A protein surface that mixes greasy side chains with charged and polar ones poses an awkward chemical problem. A binder has to cover the hydrocarbon without stranding the polar groups, which give up their water when a partner arrives. The site considered here, built mostly from helices and loops, was such a mixture. It belonged to a relaxase/mobilisation nuclease domain from Sphingobacterium.

The target sequence was: MIVKILSSAKSFGGVRYNTDKIQQDKGELVKAANFGALGAMTSLRPSDYINYLELQTSASKKIKNPQFHVAISCKGRSHSKEELTEIAEKWLKGMGYENQPYLLIFHKDTKNNHIHIVSTRVGRDGEKNQR

The starting point was a 90-residue minibinder: QARREPISEDDFLALHALGKRLPNTSVDLRRDDDGREFHVLTLRDEDTGDVIARLYLAVDGDARYIEILKPGATLEDVRAEIARRARAEQ

Predicted structure:
């Protein structure tokens, strides 16, 4: 099991990267957590999640690179989509992100199953989340 | 006439984010009587152009509220209308 925290970025380009994989039938959105009323809606676009993340991030004037983008990989197919989702959520809880808005995207385009996490480093109070 | 309604932070962000891409909406910067600046999303009637509601987000991040201008409308009516328009945009 390998966890890679990708370089922080000013924009939420990780959302577009991962949704492009979904559009190419190379990935699947397995969870969108903590997006308030968006979670009850059936006609969402990738830009809705980006706009939500950007709005929450606007509570901070100090954090210049708010994107939190992580990839979690296993060896081959040793872990299922469901198992990787559970691992990612447990890892996010340990990182203090369980209440941040986050997306989980499963990738199936390589020999190794992997899951991506996209979130914001900015808390709802405008403070930097722990990590 | 206009009525301010409290709204949870998460629901406000969701409605504001979704509304930004919908037809007959606009986002602008406004200043209140105390000089406080807000990013304001304005939701308009599709037929008349009349303002239904405005979603105010303080630039300093510490205030969020919705102002309902359509007579007799509730926060749930505004939420349902935004959801309806999002479905129609599919």
């Amino acid at each position: 099991m390998i966890v890679k925290i990708l370089s922080s970025a000013k924009s939420f380009g990780g959302v577009r990267y991962n949704t492009d994989k979904i559009q190419q039938d190379k990935g699947e959105l397995v969870k969108a957590a903590n997006f308030g009323a968006l979670g009850a809606m059936t006609s969402l676009r990738p830009s809705d999640y980006i706009n939500y993340l950007e709005l929450q991030t606007s509570a901070s004037k100090k954090i210049k690179n708010p994107q939190f983008h992580v990839a979690i990989s296993c060896k081959g197919r040793s872990h299922s989509k469901e198992e990787l989702t559970e691992i990612a959520e447990k890892w996010l809880k340990g990182m203090g992100y369980e209440n941040q808005p986050y997306l989980l995207i499963f990738h199936k385009d390589t020999k190794n199953n992997h899951i991506h996490i996209v979130s914001t480093r900015v808390g709802r109070d405008g403070e930097k989340n722990q990590r | 006439q206009a009525r301010r309604e409290p709204i949870s932070e998460d629901d406000f962000l969701a409605l504001h984010a979704l509304g930004k891409r919908l037809p007959n909406t606009s986002v602008d910067l406004r200043r209140d009587d105390d000089g406080r600046e807000f990013h304001v999303l304005t939701l308009r009637d599709e037929d008349t152009g009349d303002v239904i509601a405005r979603l105010y987000l303080a630039v300093d991040g510490d205030a969020r509220y919705i102002e309902i201008l359509k007579p007799g409308a509730t926060l749930e009516d505004v939420r349902a209308e935004i959801a309806r328009r999002a479905r129609a945009e599919q």

All the structures and outcomes that follow came from computation, and none was checked at the bench. A script chose the edits, applying them each time to the best sequence so far, which we will call the working design.

## Design 1: position 89

The first edit, E89A, was predicted to impair binding. It trimmed a glutamate near the end of the binder's second helix to a methyl group, removing a negative charge. Neither the starting binder nor this variant could be placed reliably on the target, so we had no contacts with which to explain the result. The starting sequence remained the working design.

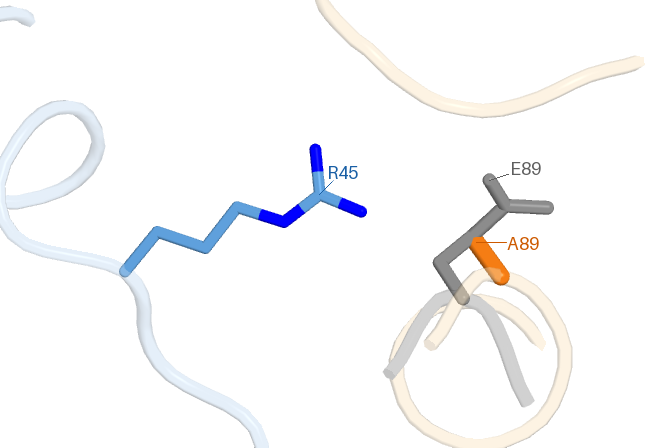
The E89A edit with target Arg45, showing the old side chain in gray, the new one in orange and the target in blue, as in all the close-ups. Each close-up shows one of several predicted models, with close polar atoms joined by dashes; the discussion ignores those that don't recur across predictions.

## Design 2: leucine at position 21

With R21L, in the binder's first helix, the design ranked worse. A long, positively charged side chain had given way to a branched hydrocarbon that could form neither salt bridges nor hydrogen bonds. The binding mode was uncertain both before and after, so we could not say which property mattered. The edit was dropped.

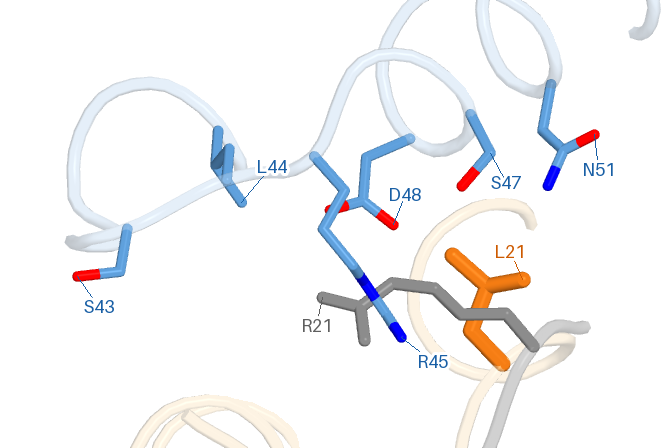
The R21L edit with target Ser43, Leu44, Arg45, Ser47, Asp48 and Asn51.

## Design 3: positions 10, 20 and 21

Together, D10W, K20H and R21D were predicted to be deleterious. They changed the first helix considerably, putting a bulky indole in place of a small acid, exchanging lysine for a mostly neutral ring and reversing the charge at position 21. Again there was no trustworthy complex to inspect, and no edit could be singled out. We stayed with the starting sequence.

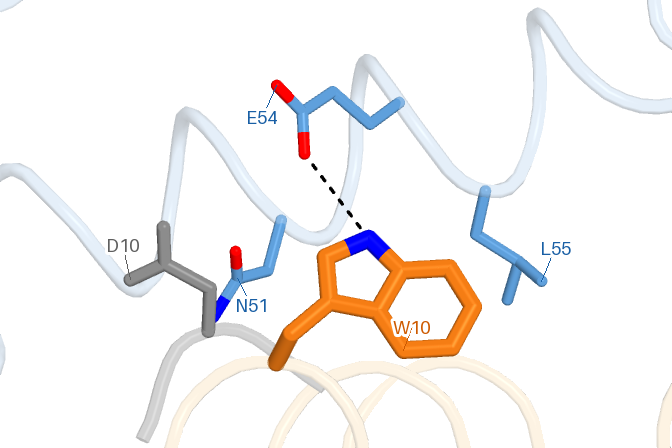
The D10W edit with target Asn51, Glu54 and Leu55, the old binder being overlaid on the new pose.

## Design 4: glutamates to glutamines

Predicted affinity increased with E9Q and E89Q, and a well-defined complex appeared. Binder Gln9, in the first helix, lay against target Arg124 and hydrogen-bonded to its backbone. In the second helix, binder Gln89 used its own backbone to form a hydrogen bond with target Arg45.

Notice that removing acids helped even though both positions ended up beside arginines. Glutamine keeps the reach of glutamate, but it can donate a hydrogen bond and costs less to strip of water. That may have contributed, although we could not divide the credit between the edits. Both entered the working design.

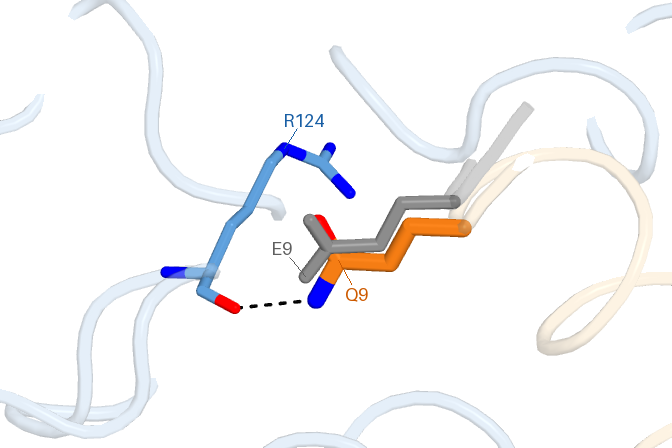
The E9Q edit with target Arg124.

## Design 5: alanine at position 9

The single edit Q9A was predicted to diminish binding. Where glutamine had rested on target Arg124 and bonded to its backbone, alanine only grazed it.

The rest of the helix adjusted too. Binder Asp10 left target Gly36 and met Arg124, binder Asp11 gained a hydrogen bond to the backbone of target Ala37, and binder Ala14 met target Tyr52. Meanwhile, the hydrogen bonds from binder Ala17 to target Asn51 and from binder Arg21 to the backbone of target Ser43 disappeared. A reasonable inference was that the longer amide helped seat the whole helix. Gln9 was retained.

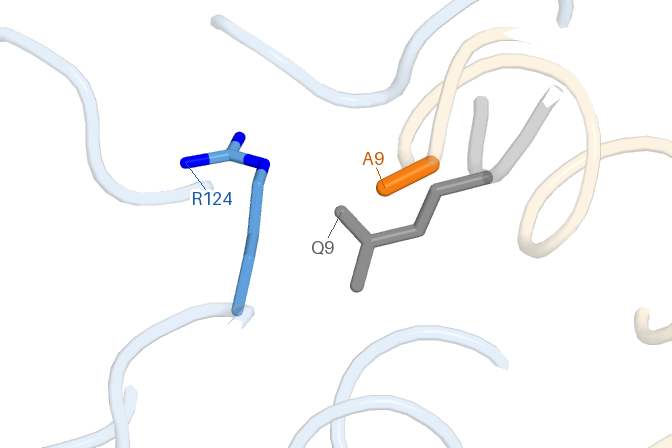
The Q9A edit with target Arg124.

## Design 6: position 57

L57Q, in the binder's fourth strand, was predicted to boost binding. The original leucine had only brushed target Leu55 and Ser58, whereas glutamine settled against Leu55.

Why might a polar residue do better beside a leucine? Glutamine has a flexible hydrocarbon stem that can touch a greasy neighbor while its amide stays in water. That could suit the edge of an interface, though the contact change was modest evidence for it. Gln57 was carried forward.

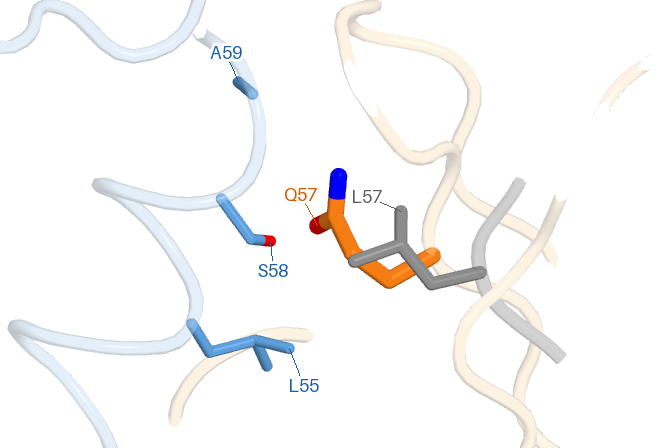
The L57Q edit with target Leu55, Ser58 and Ala59.

## Design 7: positions 13, 57 and 58

The combination of L13F, Q57L and A58T was predicted to be roughly neutral. In the first helix, Phe13 met the same target residues as Leu13 had, namely Tyr52, Leu55 and Gln56. The restored binder Leu57 lay against target Leu55, while binder position 58 had no lasting contact in either form. Binder Asp10 also picked up target Ala37, including a hydrogen bond to its backbone.

The patch around target Tyr52 therefore seemed able to accommodate an aromatic ring as well as a leucine. Because this design also undid a favorable edit, gains and losses may have canceled. The working design did not change.

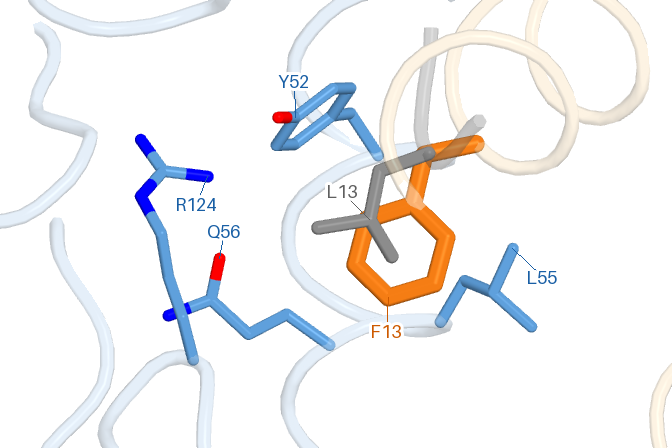
The L13F edit with target Tyr52, Leu55, Gln56 and Arg124.

## Design 8: positions 14 and 18

After A14E and L18F, predicted affinity decreased sharply, and the binder no longer had a reliable placement. In the working design, these first-helix residues had faced a largely nonpolar surface. Binder Ala14 had nestled against target Ala37, Leu38 and Tyr52, and binder Leu18 against target Leu38 and Met41.

Glutamate would bring both bulk and charge into the space filled by a methyl group, and a rigid phenyl ring might crowd its neighbors. Either could have upset the fit, and neither was tried alone. Both edits were discarded.

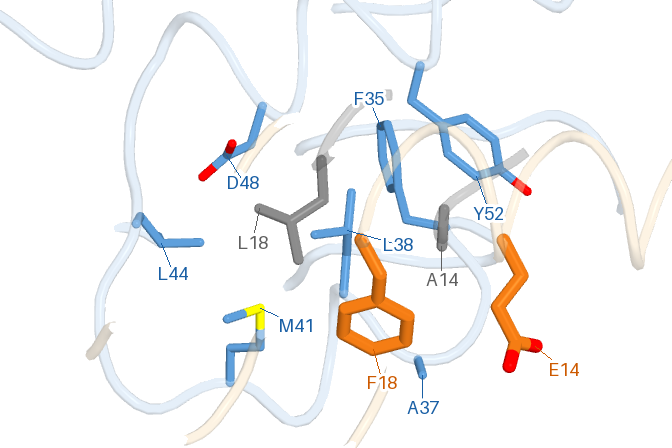
The L18F and A14E edits with target Phe35, Ala37, Leu38, Met41, Leu44, Asp48 and Tyr52.

## Design 9: glutamate at position 21

R21E was predicted to impair binding severely, and it left no dependable complex. Binder Arg21 had formed a salt bridge with target Asp48, hydrogen-bonded to the backbone of target Ser43, and lain against Asp48 and Arg45.

The like charge of target Arg45 might have made an acid look attractive here. Glutamate, however, would repel Asp48 and could not donate a hydrogen bond to a backbone carbonyl. Arginine's favorable interactions apparently outweighed its positive neighbor, a reading consistent with the earlier leucine and aspartate designs. Arg21 stayed.

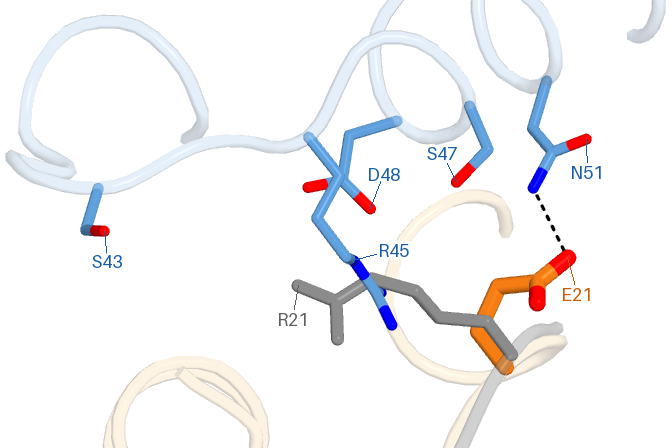
The R21E edit with target Ser43, Arg45, Ser47, Asp48 and Asn51.

## Design 10: positions 60 and 64

The design carrying D60E and R64Q ranked far worse. Binder Asp60, in a loop, had rested against target Lys61, and binder Arg64, in the fifth strand, had hydrogen-bonded to the backbone of target Arg124. Neither replacement kept a consistent hold on the target.

These looked like mild substitutions, since one preserved the charge and the other remained polar. Yet both altered the reach of a side chain, and the second removed a positive charge, perhaps costing the binder support outside its first helix. Their separate effects were unknown, and neither was kept.

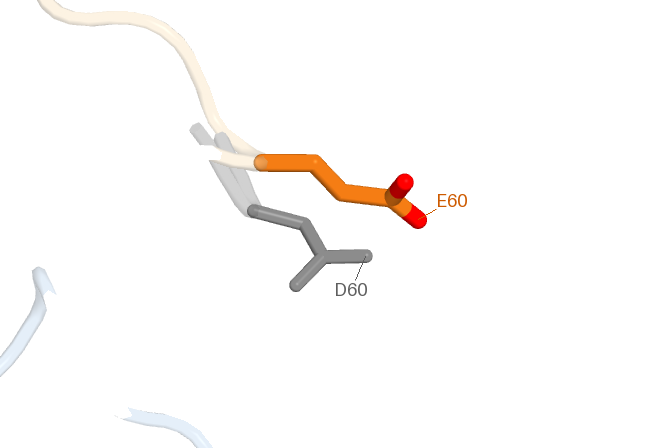
The D60E edit, with the old binder overlaid on the new pose and no target residue near enough to be drawn.

## Design 11: positions 21 and 37

Pairing R21W with E37D was predicted to be strongly deleterious, and the binding mode became uncertain again. Tryptophan offered a broad surface, but it could not reproduce the salt bridge between binder Arg21 and target Asp48. Binder Glu37, in the third strand, had made no persistent target contact.

Losing the arginine was thus the likelier cause, in keeping with the other variants at that position, although an effect of E37D could not be excluded. The working design stood.

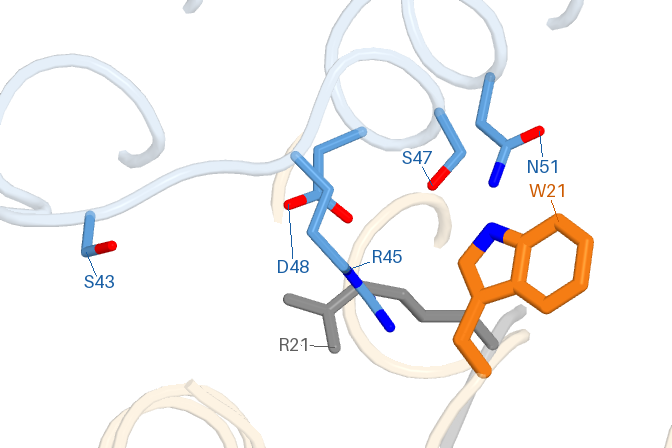
The R21W edit with target Ser43, Arg45, Ser47, Asp48 and Asn51.

## Design 12: positions 9, 28 and 89

Predicted affinity decreased with Q9E, D28E and Q89E. Binder position 9 lay against target Arg124 as either amide or acid. Binder Glu89 made a backbone hydrogen bond to target Arg45, which Gln89 had only skimmed in the working design, and position 28, in the binder's second strand, stayed clear of the interface.

These contacts did not explain the decline. It did agree with the earlier preference for the pair of glutamines, with the caveat that D28E came along this time. All three edits were set aside.

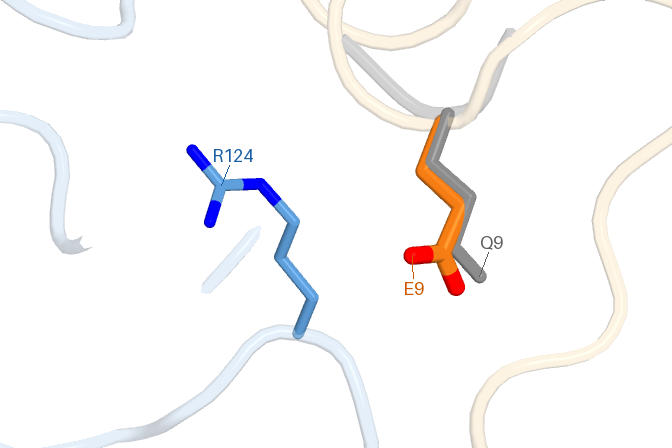
The Q9E edit with target Arg124.

## Design 13: positions 11, 29 and 44

D11V, L29R and R44F were together predicted to improve binding. Binder Asp11 had hydrogen-bonded to the backbone of target Ala37, and valine gave up that contact. Its neighbor Asp10 took over, settling against Ala37 and bonding to its backbone while losing a salt bridge with target Arg124. Binder positions 29 and 44, in the second and third strands, had no regular target contact before or after.

Removing one of two adjacent acids may have let the other sit more comfortably, or the strand edits may have acted through the binder's fold. The contacts could not decide this. All three edits joined the working design.

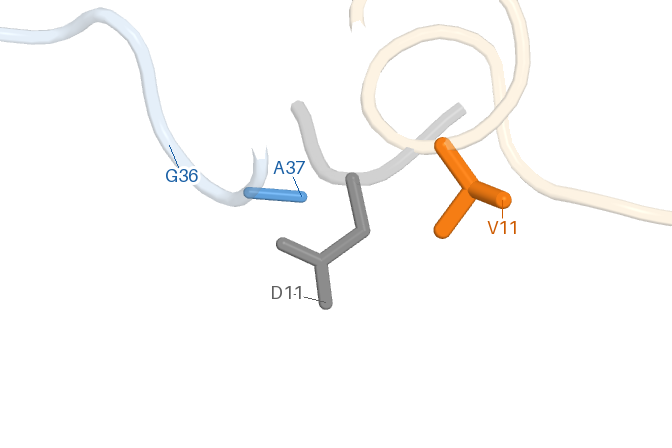
The D11V edit with target Gly36 and Ala37.

## Design 14: positions 50 and 69

With D50E and L69Y, the design ranked better. Both positions lay in binder loops, and neither the old residues nor the new ones engaged the target consistently. One edit lengthened an acid, and the other replaced a hydrocarbon with a more polar aromatic side chain. An indirect effect on the binder's shape was possible, but the interface offered no explanation. Both were carried forward.

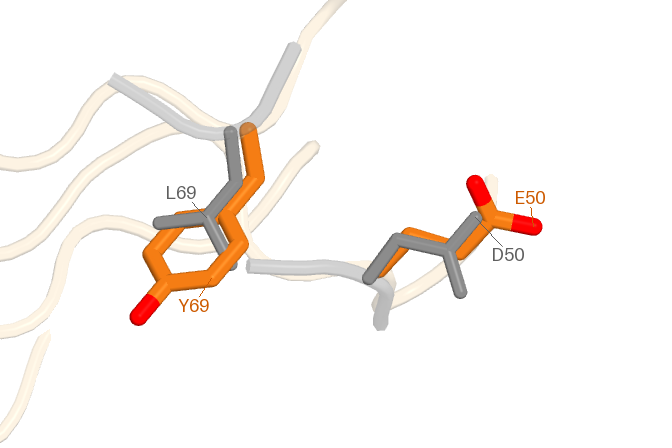
The D50E and L69Y edits, with no target residue near enough to be drawn.

## Design 15: positions 41 and 79

L41V and R79V left predicted affinity about where it was. Binder position 41, in the third strand, stayed out of contact. In the second helix, binder Arg79 had made glancing contact with target Ala37, and Val79 just reached target Met41.

Elsewhere, binder Leu18 traded target Leu44 for Leu38 and Asp48, binder His39 met target Leu55, and binder Asp10 no longer lay against target Ala37. This looked like a reshuffling with no net benefit, and the edits were not adopted.

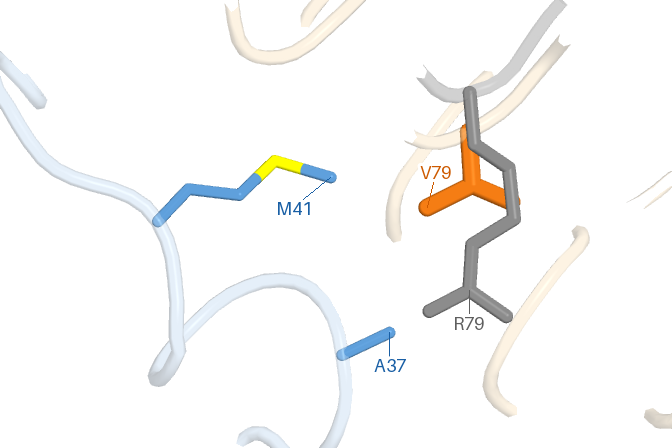
The R79V edit with target Ala37 and Met41.

## Design 16: position 63

A63E was predicted to make little difference to binding. Neither alanine nor glutamate at this binder loop position held a contact with the target, so the added charge presumably remained in water. The working design kept its alanine.

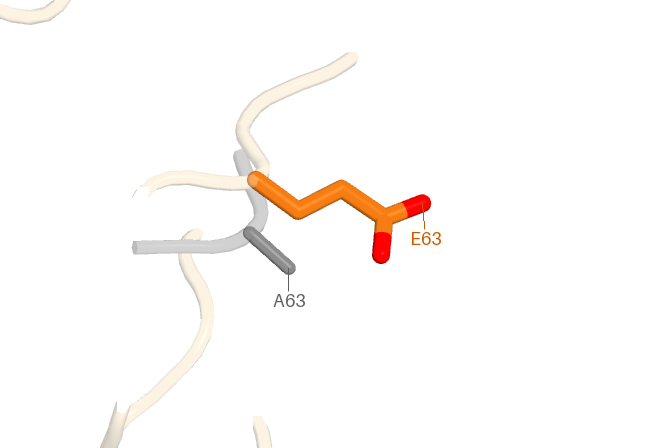
The A63E edit, with no target residue near enough to be drawn.

## What the target asked of a binder

The best sequence overall was that of design 14, which carried E9Q, D11V, L29R, R44F, D50E, L57Q, L69Y and E89Q. It ranked far better than the start, and its interface was predicted with confidence.

Its sequence was: QARREPISQDVFLALHALGKRLPNTSVDRRRDDDGREFHVLTLFDEDTGEVIARLYQAVDGDARYIEIYKPGATLEDVRAEIARRARAQQ

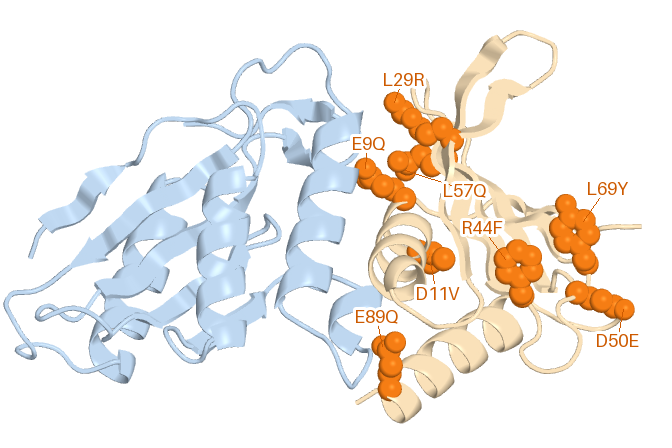
The whole final complex, with the target in pale blue, the binder in pale orange and the side chains that differ from the start as orange spheres.

The binder's first helix carried most of the modelled interface, using residues that had been there from the beginning. Along its middle, the predictions favored nonpolar side chains. Leu13 covered target Tyr52, Leu55 and Gln56, where phenylalanine also seemed acceptable. The small Ala14 fitted against target Ala37 and Leu38, and Leu18 met target Met41 and Leu44. Binder Ala17 lay against target Asn51 and Tyr52, with a backbone hydrogen bond to Asn51, while binder His16 and Lys20 flanked the patch at target Leu55 and Asn51, respectively.

Polar residues held the ends of this stretch. Binder Asp10 sat against target Gly36 and Ala37, hydrogen-bonding to the Ala37 backbone and to Tyr52. The clearest preference was for arginine at binder position 21, where it reached target Asp48 and the backbone of Ser43. Beyond the helix, binder Asp60 formed a salt bridge with target Lys61. Glutamine was also favored over alanine at binder position 9 and over leucine at 57, although neither figured among the final contacts.

The predictions argued against replacing Arg21, against adding charge and bulk at positions 14 and 18 together, against changing Asp60 and Arg64 together, and against restoring the pair of acids at 9 and 89. Above all, they favored a helix with a close-fitting nonpolar face, an aspartate at one end and an arginine at the other.